# Mutating a nanobody against a Pam3 gp18 domain protein

The target is the cyanophage baseplate Pam3 plug gp18 domain-containing protein from Burkholderiales.

Target sequence: MIVIPVIDANDSLTEVELEGRIYFFQLSWNSEAELWTLSIENAYNEVIVAGIGLVPDTPLLARYRHLAVPPGELAALAPDRRNSISREALPAGQVALVYVESAEIADGTV

Starting nanobody, numbered sequentially along the chain: DVQLVESGGGLVQPGGSLRLSCAASGFTFSNYIMGWFRQAPGKEREFIGAISRTGSSTFYAVSVKGRFTISRDNSKNTLYLQMNSLRPEDTAVYYCAAYKIILSEGTMETYWGQGTLVTVSS

Co-folded model of the target and the binder:
């Protein structure tokens, strides 16, 4: 289990190593939609998936398994609050963006 | 009925230590990622750390890393938080949380405890 680092910026690109592979995570704040979005790139900066909306307590990669996404799962672990993640909550550490390795997801449970 | 019950809170002097427990019932504890959150007076609730289902992997917020240790005993259905080198700014209500990802439904089960108060004061 790995927590994804979040920079206090409206747009950021972060290199992460997940299960032996390098990915780039682009986090973007959409002020009109009031929503954080995640785009994932491979080690060559080619887009794998774009515009995943970050919602609390939801498996973020589940519907993208047909793409070359990391084999584990991403979730935003949030306080028991609203159904959204504010601009400040993610970089302030009130919400943790967590990657769960594929070995911990065996048998369809995590 | 699902329950998470925190205990072990109390008054402690700066530099002291305290061990919190979170007793779980009503669900299969070993299937859940466990986390600790805290809420200081007048502040938003914040993430402190988390532990994987088996306990093989832990993560800590920068503010507590090196001072706090999360562990779990799946045979006792209990999550622990060992807090060392406590400071007045650690004064908060501490909450445990349980998370389970259900891939077949594209959902996540989340449960919260009621909290235990830790006061760090001379």
């Amino acid at each position: 289990m790995i927590v994804i680092p979040v920079i206090d910026a409206n747009d950021s690109l972060t290199e992460v190593e997940l299960e032996g592979r390098i990915y780039f995570f682009q986090l973007s704040w959409n002020s009109e939609a009031e929503l954080w979005t995640l785009s994932i790139e491979n080690a060559y900066n080619e887009v794998i998936v774009a515009g995943i909306g970050l919602v609390p307590d939801t498996p973020l990669l589940a519907r993208y398994r047909h793409l070359a996404v990391p084999p584990g799962e991403l979730a935003a672990l949030a306080p028991d609050r609203r159904n959204s993640i504010s601009r400040e909550a993610l970089p302030a550490g009130q919400v943790a963006l967590v990657y769960v390795e594929s070995a911990e997801i065996a048998d369809g449970t995590v | 009925d699902v329950q998470l019950v925190e205990s072990g809170g109390g008054l402690v002097q700066p530099g002291g230590s305290l061990r919190l427990s979170c007793a779980a019932s009503g669900f299969t504890f070993s299937n859940y990622i466990m986390g600790w959150f805290r809420q200081a007076p007048g502040k938003e609730r914040e993430f402190i750390g988390a532990i994987s289902r088996t306990g093989s992997s832990t993560f800590y917020a920068v503010s507590v890393k090196g001072r706090f240790t999360i562990s779990r005993d799946n045979s006792k259905n209990t999550l622990y938080l060992q807090m060392n080198s406590l400071r007045p700014e650690d004064t908060a209500v501490y909450y445990c949380a349980a998370y389970k990802i259900i891939l077949s439904e594209g959902t996540m089960e989340t449960y919260w405890g009621q909290g235990t108060l830790v006061t760090v004061s001379s």

Nothing here is measured experimentally: structures and binding effects alike are computational predictions.

1. What does G106->Y + M108->L do in the binder's CDR3? The pair is predicted to stabilize the complex and is carried forward. G106 only grazes the target, whereas Y106 lies against target A62 and R63 and makes a backbone hydrogen bond to T58. L108 keeps methionine's contacts with target D57 and A75, adding T58 and a backbone hydrogen bond with D57. Fuller coverage of this target loop probably helps, though neither mutation is tested alone.

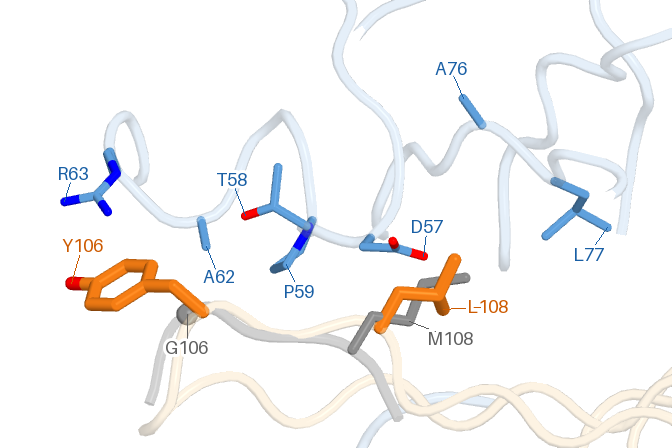
G106->Y + M108->L near target D57, T58, A62 and R63, with old side chains gray, new ones orange and target residues blue. Throughout, dashed lines are the polar contacts of just the one model drawn; some don't hold up in repeat predictions, and the text doesn't count them.

2. How does S104->M, also in CDR3, fare? It is predicted to be neutral and is not kept. Both side chains rest against target V110, so the longer one finds no new partner.

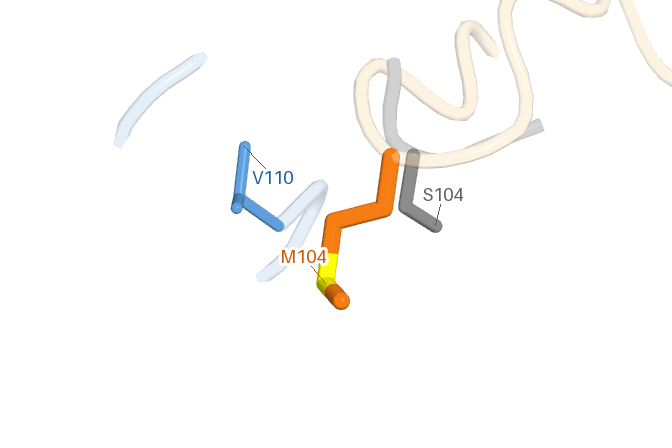
S104->M beside target V110.

3. What follows from S52->Y + Y99->I, in CDR2 and CDR3? This mutant is inferior by the score to the best design so far. Y52 reaches much further than serine, hydrogen bonding to target M1 and E101. However, I99 loses tyrosine's hydrogen bond to the target A78 backbone and most of its packing on L77, while binder S57 loses its bond to target M1. These losses may outweigh the gains.

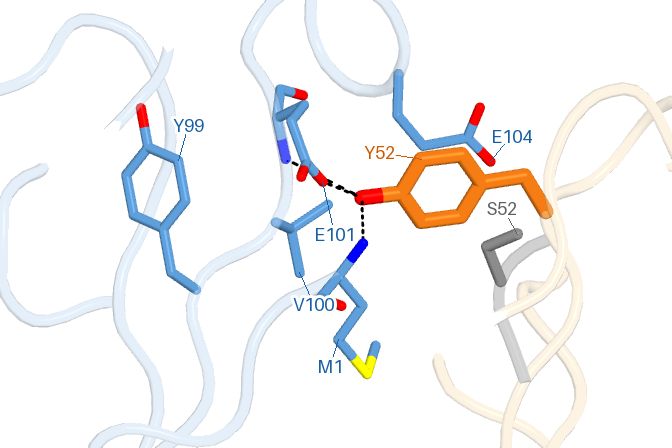
S52->Y with target M1, V100, E101 and E104.

4. Does R53->K + S57->D in CDR2 make a difference? The score is essentially unchanged, and the pair is left behind. Both positions keep hydrogen bonds to the target backbone. The salt bridge to target D107 disappears and D57 on the binder nears the acidic target E101 and E104, but added packing elsewhere on target M1 and Q94 may compensate.

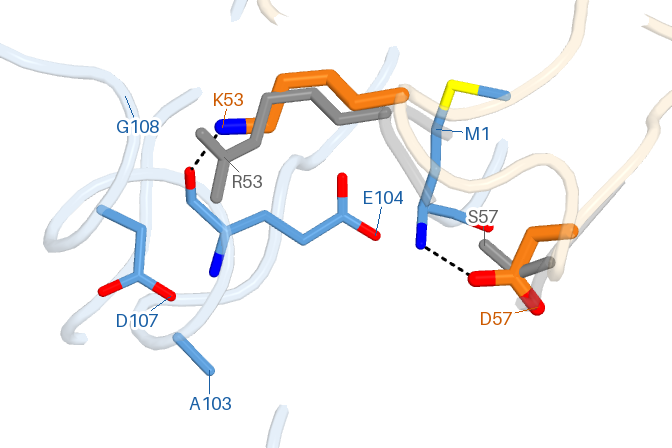
R53->K + S57->D with target M1, E104 and D107.

5. What happens with S52->I + I101->K? The combination is predicted to be strongly deleterious. Beforehand, binder S52 makes little contact, and I101 in CDR3 sits against target P59, E73 and V100. The mutant cannot be placed reliably, so its contacts are unknown. Putting a charge beside proline and valine may be costly, but position 52 could also contribute.

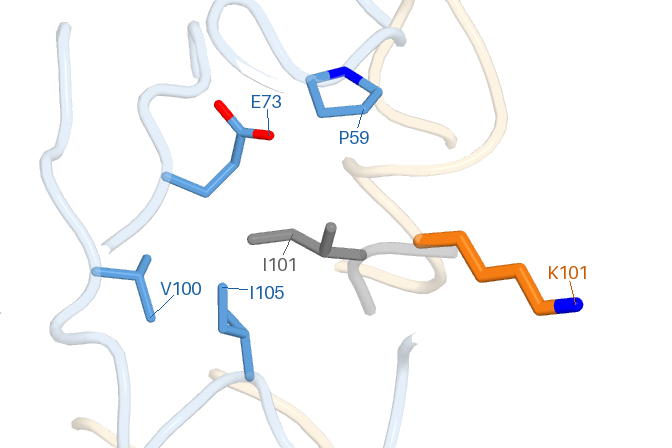
I101->K overlaid on the earlier design's pose, with target P59, E73, V100 and I105.

6. What is the effect of T54->S in CDR2? The prediction is neutral, so threonine stays. Neither residue holds a steady contact with the target, which may explain why the methyl group matters little.

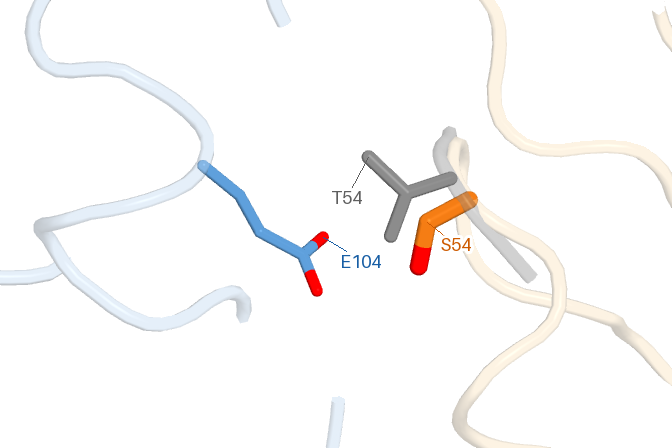
T54->S near target E104.

7. How does N31->H in CDR1 compare? It scores about level with the best design so far and is not adopted. Asparagine has no lasting target contact, and histidine merely brushes target V110.

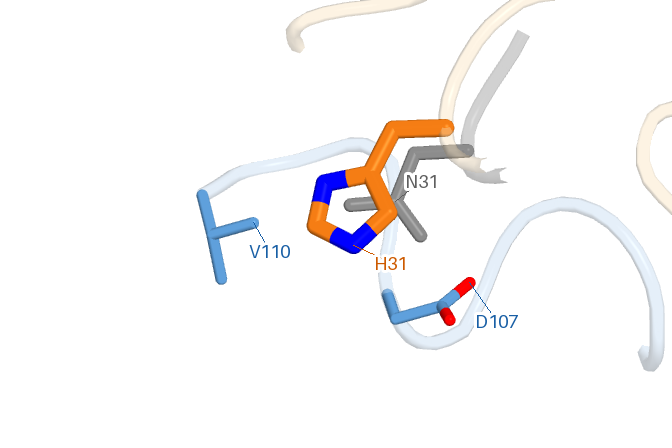
N31->H near target D107 and V110.

8. What about T54->V? This mutation is predicted to be neutral and is also dropped. Exchanging the hydroxyl for a methyl still leaves position 54 without a steady partner, although binder I33 picks up target M1.

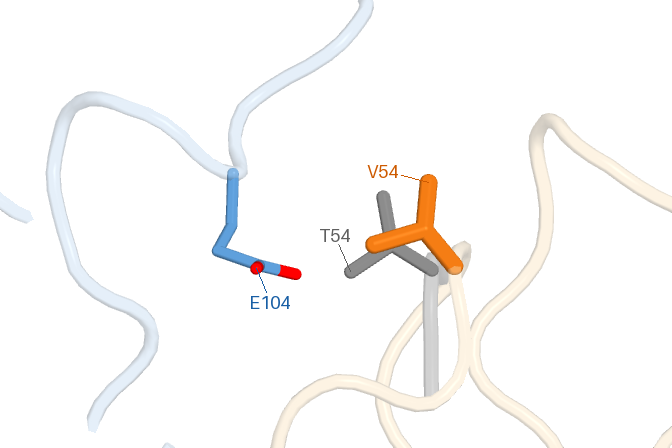
T54->V near target E104.

9. Where does S52->T + Y99->R lead? It is predicted to destabilize the complex greatly. T52 gains packing on target M1 and E104, and R99 retains tyrosine's contacts with target L77 and A78 while adding a salt bridge to D57. Binder Y106 loses its hydrogen bond to target T58, but the contacts hardly explain so large a drop. Perhaps this spot suits an aromatic ring more than a flexible, charged chain.

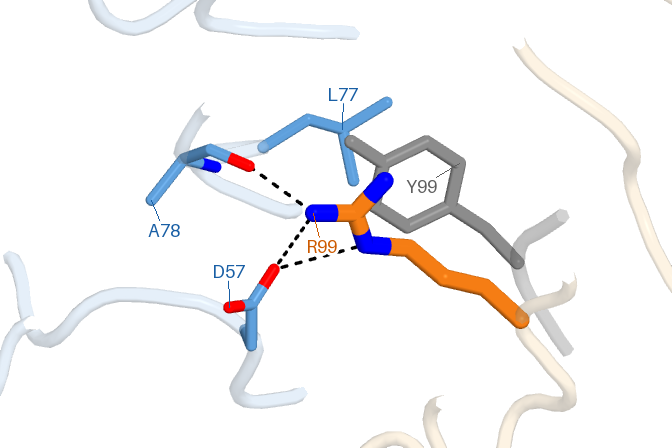
Y99->R with target D57, L77 and A78.

10. What does L108->Y do in CDR3? By the score, it is far inferior. Tyrosine keeps leucine's contacts with target D57 and T58 but trades packing on A75 for a hydrogen bond to the A76 backbone. Binder I101 also leaves target V100 and bonds with the V110 backbone, suggesting that the bulky ring shifts how CDR3 sits.

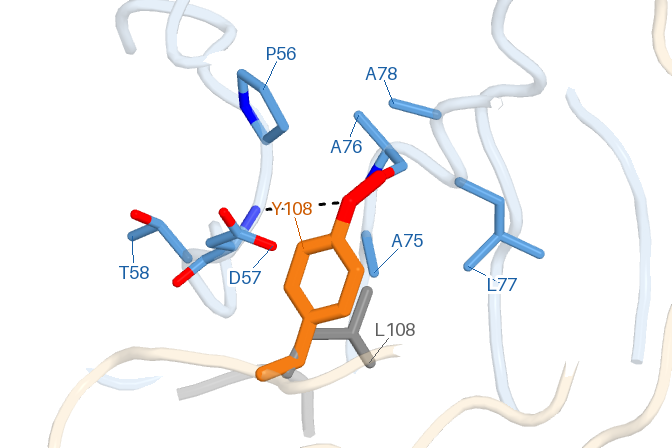
L108->Y with target D57, T58, A75 and A76.

11. And L103->T + L108->Y together? A strongly deleterious effect is predicted. T103 only skims target P59, where leucine packs, and binder Y106 loses its bond to target T58. Y108 now keeps target A75 and adds P59 and hydrogen bonds to the T58 and A76 backbones. With both Y108 mutants faring poorly, extra hydrogen bonds seem not to make up for an ill-suited shape.

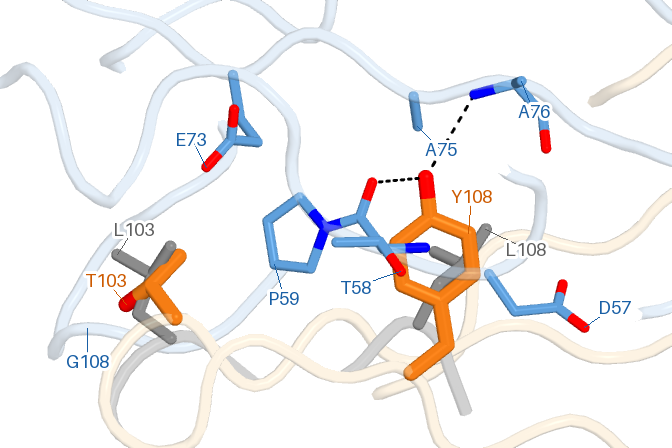
L103->T + L108->Y with target D57, T58, P59, A75 and A76.

12. How does L103->E fare? It is predicted to be beneficial and joins the best design so far. Leucine contacts target P59, whereas glutamate lies along target A62 and E73 and forms a salt bridge with R65. That charge pairing plausibly outweighs repulsion from E73. In the binder framework, W112 also gains hydrogen bonds to the backbone of target A78 and P79.

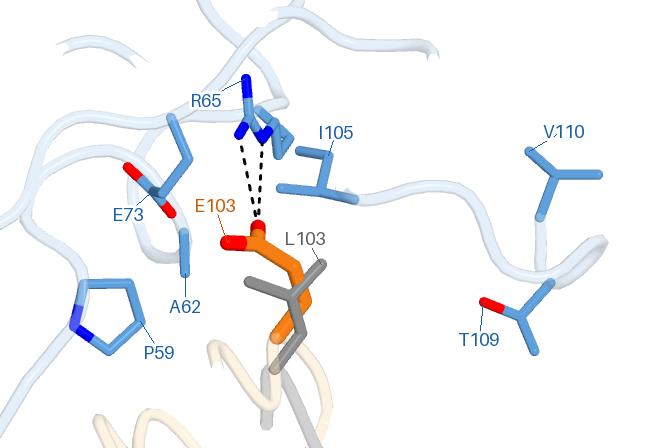
L103->E with target P59, A62, R65 and E73.

13. What comes of I33->A + E103->Y? The mutant is far inferior by the score. In CDR1, alanine gives up isoleucine's packing on target V100 and most of that on M1. Y103 touches target A62 and I105 but cannot form the R65 salt bridge, and binder Y99, Y106 and W112 each lose a hydrogen bond. Either mutation, or both, could be responsible.

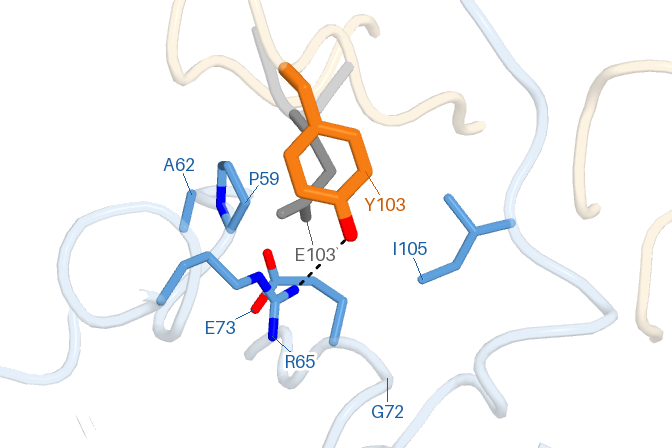
E103->Y with target A62, R65, E73 and I105.

14. Does Y106->M change anything? It is predicted to destabilize the complex severely. Methionine keeps the backbone hydrogen bond to target T58 and the packing on A62 and R63, so its own contacts do not explain the result. Binder I33, E103 and L108 each lose some packing, hinting that the broad tyrosine ring helps seat the wider interface.

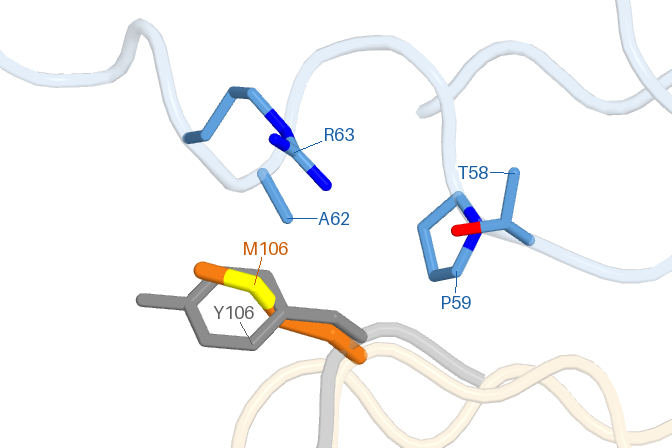
Y106->M with target T58, P59, A62 and R63.

15. What does T110->S do near the end of CDR3? This mutant is superior by the score and becomes the best design so far. Threonine has no steady target contact, and serine only just reaches target R81. The benefit may be indirect, since nearby binder W112 now packs against target A78.

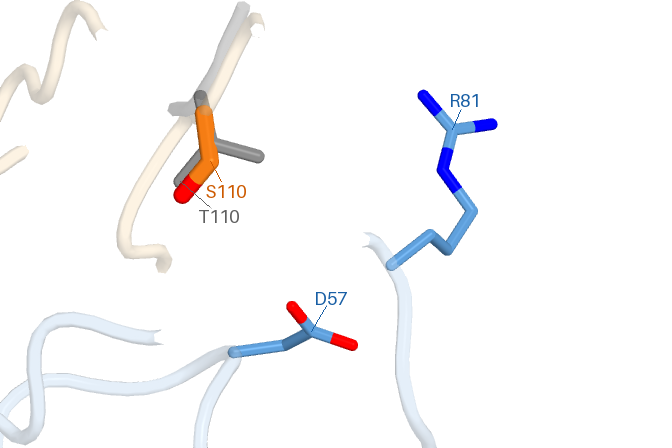
T110->S near target D57 and R81.

16. How does F59->M + I101->M compare? The predicted effect is neutral, and neither mutation is kept. In CDR2, M59 spreads from target V3 to M1, I2 and V98, while binder F47 and A50 lose their contacts with V3 and M1. M101 meets target E73 and V100, as isoleucine does. Hydrophobic packing seems simply to be redistributed.

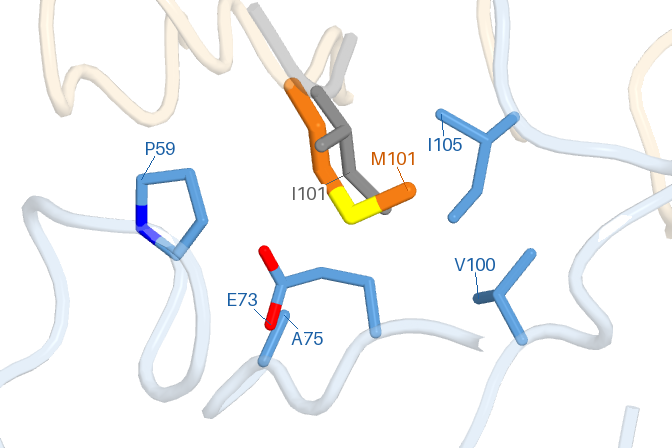
I101->M with target P59, E73 and V100.

17. What is the result of E103->G? It is predicted to be highly deleterious. Glycine loses the salt bridge to target R65 and the packing on E73 and I105, leaving only faint contact with A62 and T109. This supports a role for the glutamate side chain, though added loop flexibility may also count.

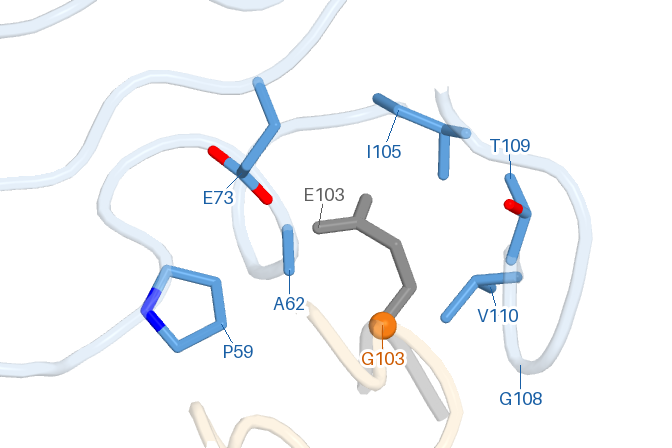
E103->G with target A62, E73, I105 and T109.

The best design overall is mutant 15, carrying L103->E + G106->Y + M108->L + T110->S. It is far superior to the start by the score, and its interface is predicted with confidence.

Final sequence: DVQLVESGGGLVQPGGSLRLSCAASGFTFSNYIMGWFRQAPGKEREFIGAISRTGSSTFYAVSVKGRFTISRDNSKNTLYLQMNSLRPEDTAVYYCAAYKIIESEYTLESYWGQGTLVTVSS

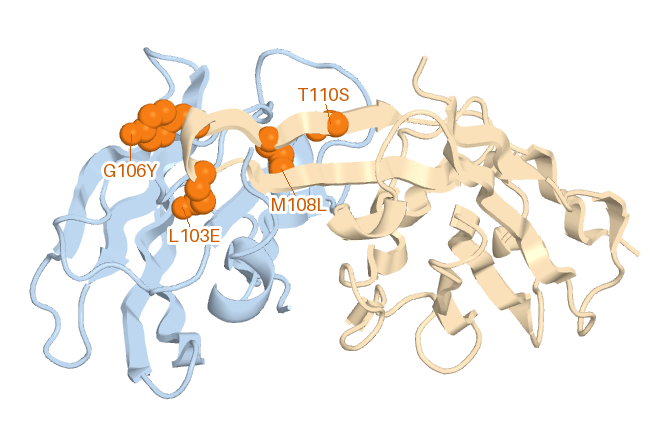
The final complex, with the target pale blue, the binder pale orange and side chains that differ from the start as orange spheres.

The predictions favor a CDR3 that covers the target loop from D57 to R65. On the binder, that means glutamate at 103 to pair with target R65, tyrosine at 106 against target A62 and R63, and leucine at 108 against target D57, T58 and A75. Serine is preferred to threonine at 110, perhaps by letting binder W112 settle against target A78.

Retained residues supply the rest. Binder F37, R45, Y99 and W112 meet the target stretch from L77 to R81, while binder I33, F47, F59 and I101 offer nonpolar surface around target V3, A96 and V100. Methionines at binder 59 and 101 are tolerated together, and the mutations tried at 31, 53, 54, 57 and 104 bring no predicted gain.

The predictions argue against glycine at binder 103, methionine at 106 and tyrosine at 108. Shrinking I33, enlarging S52, replacing Y99 or putting lysine at 101 in the binder also looks unfavorable, although that evidence comes only from paired mutations.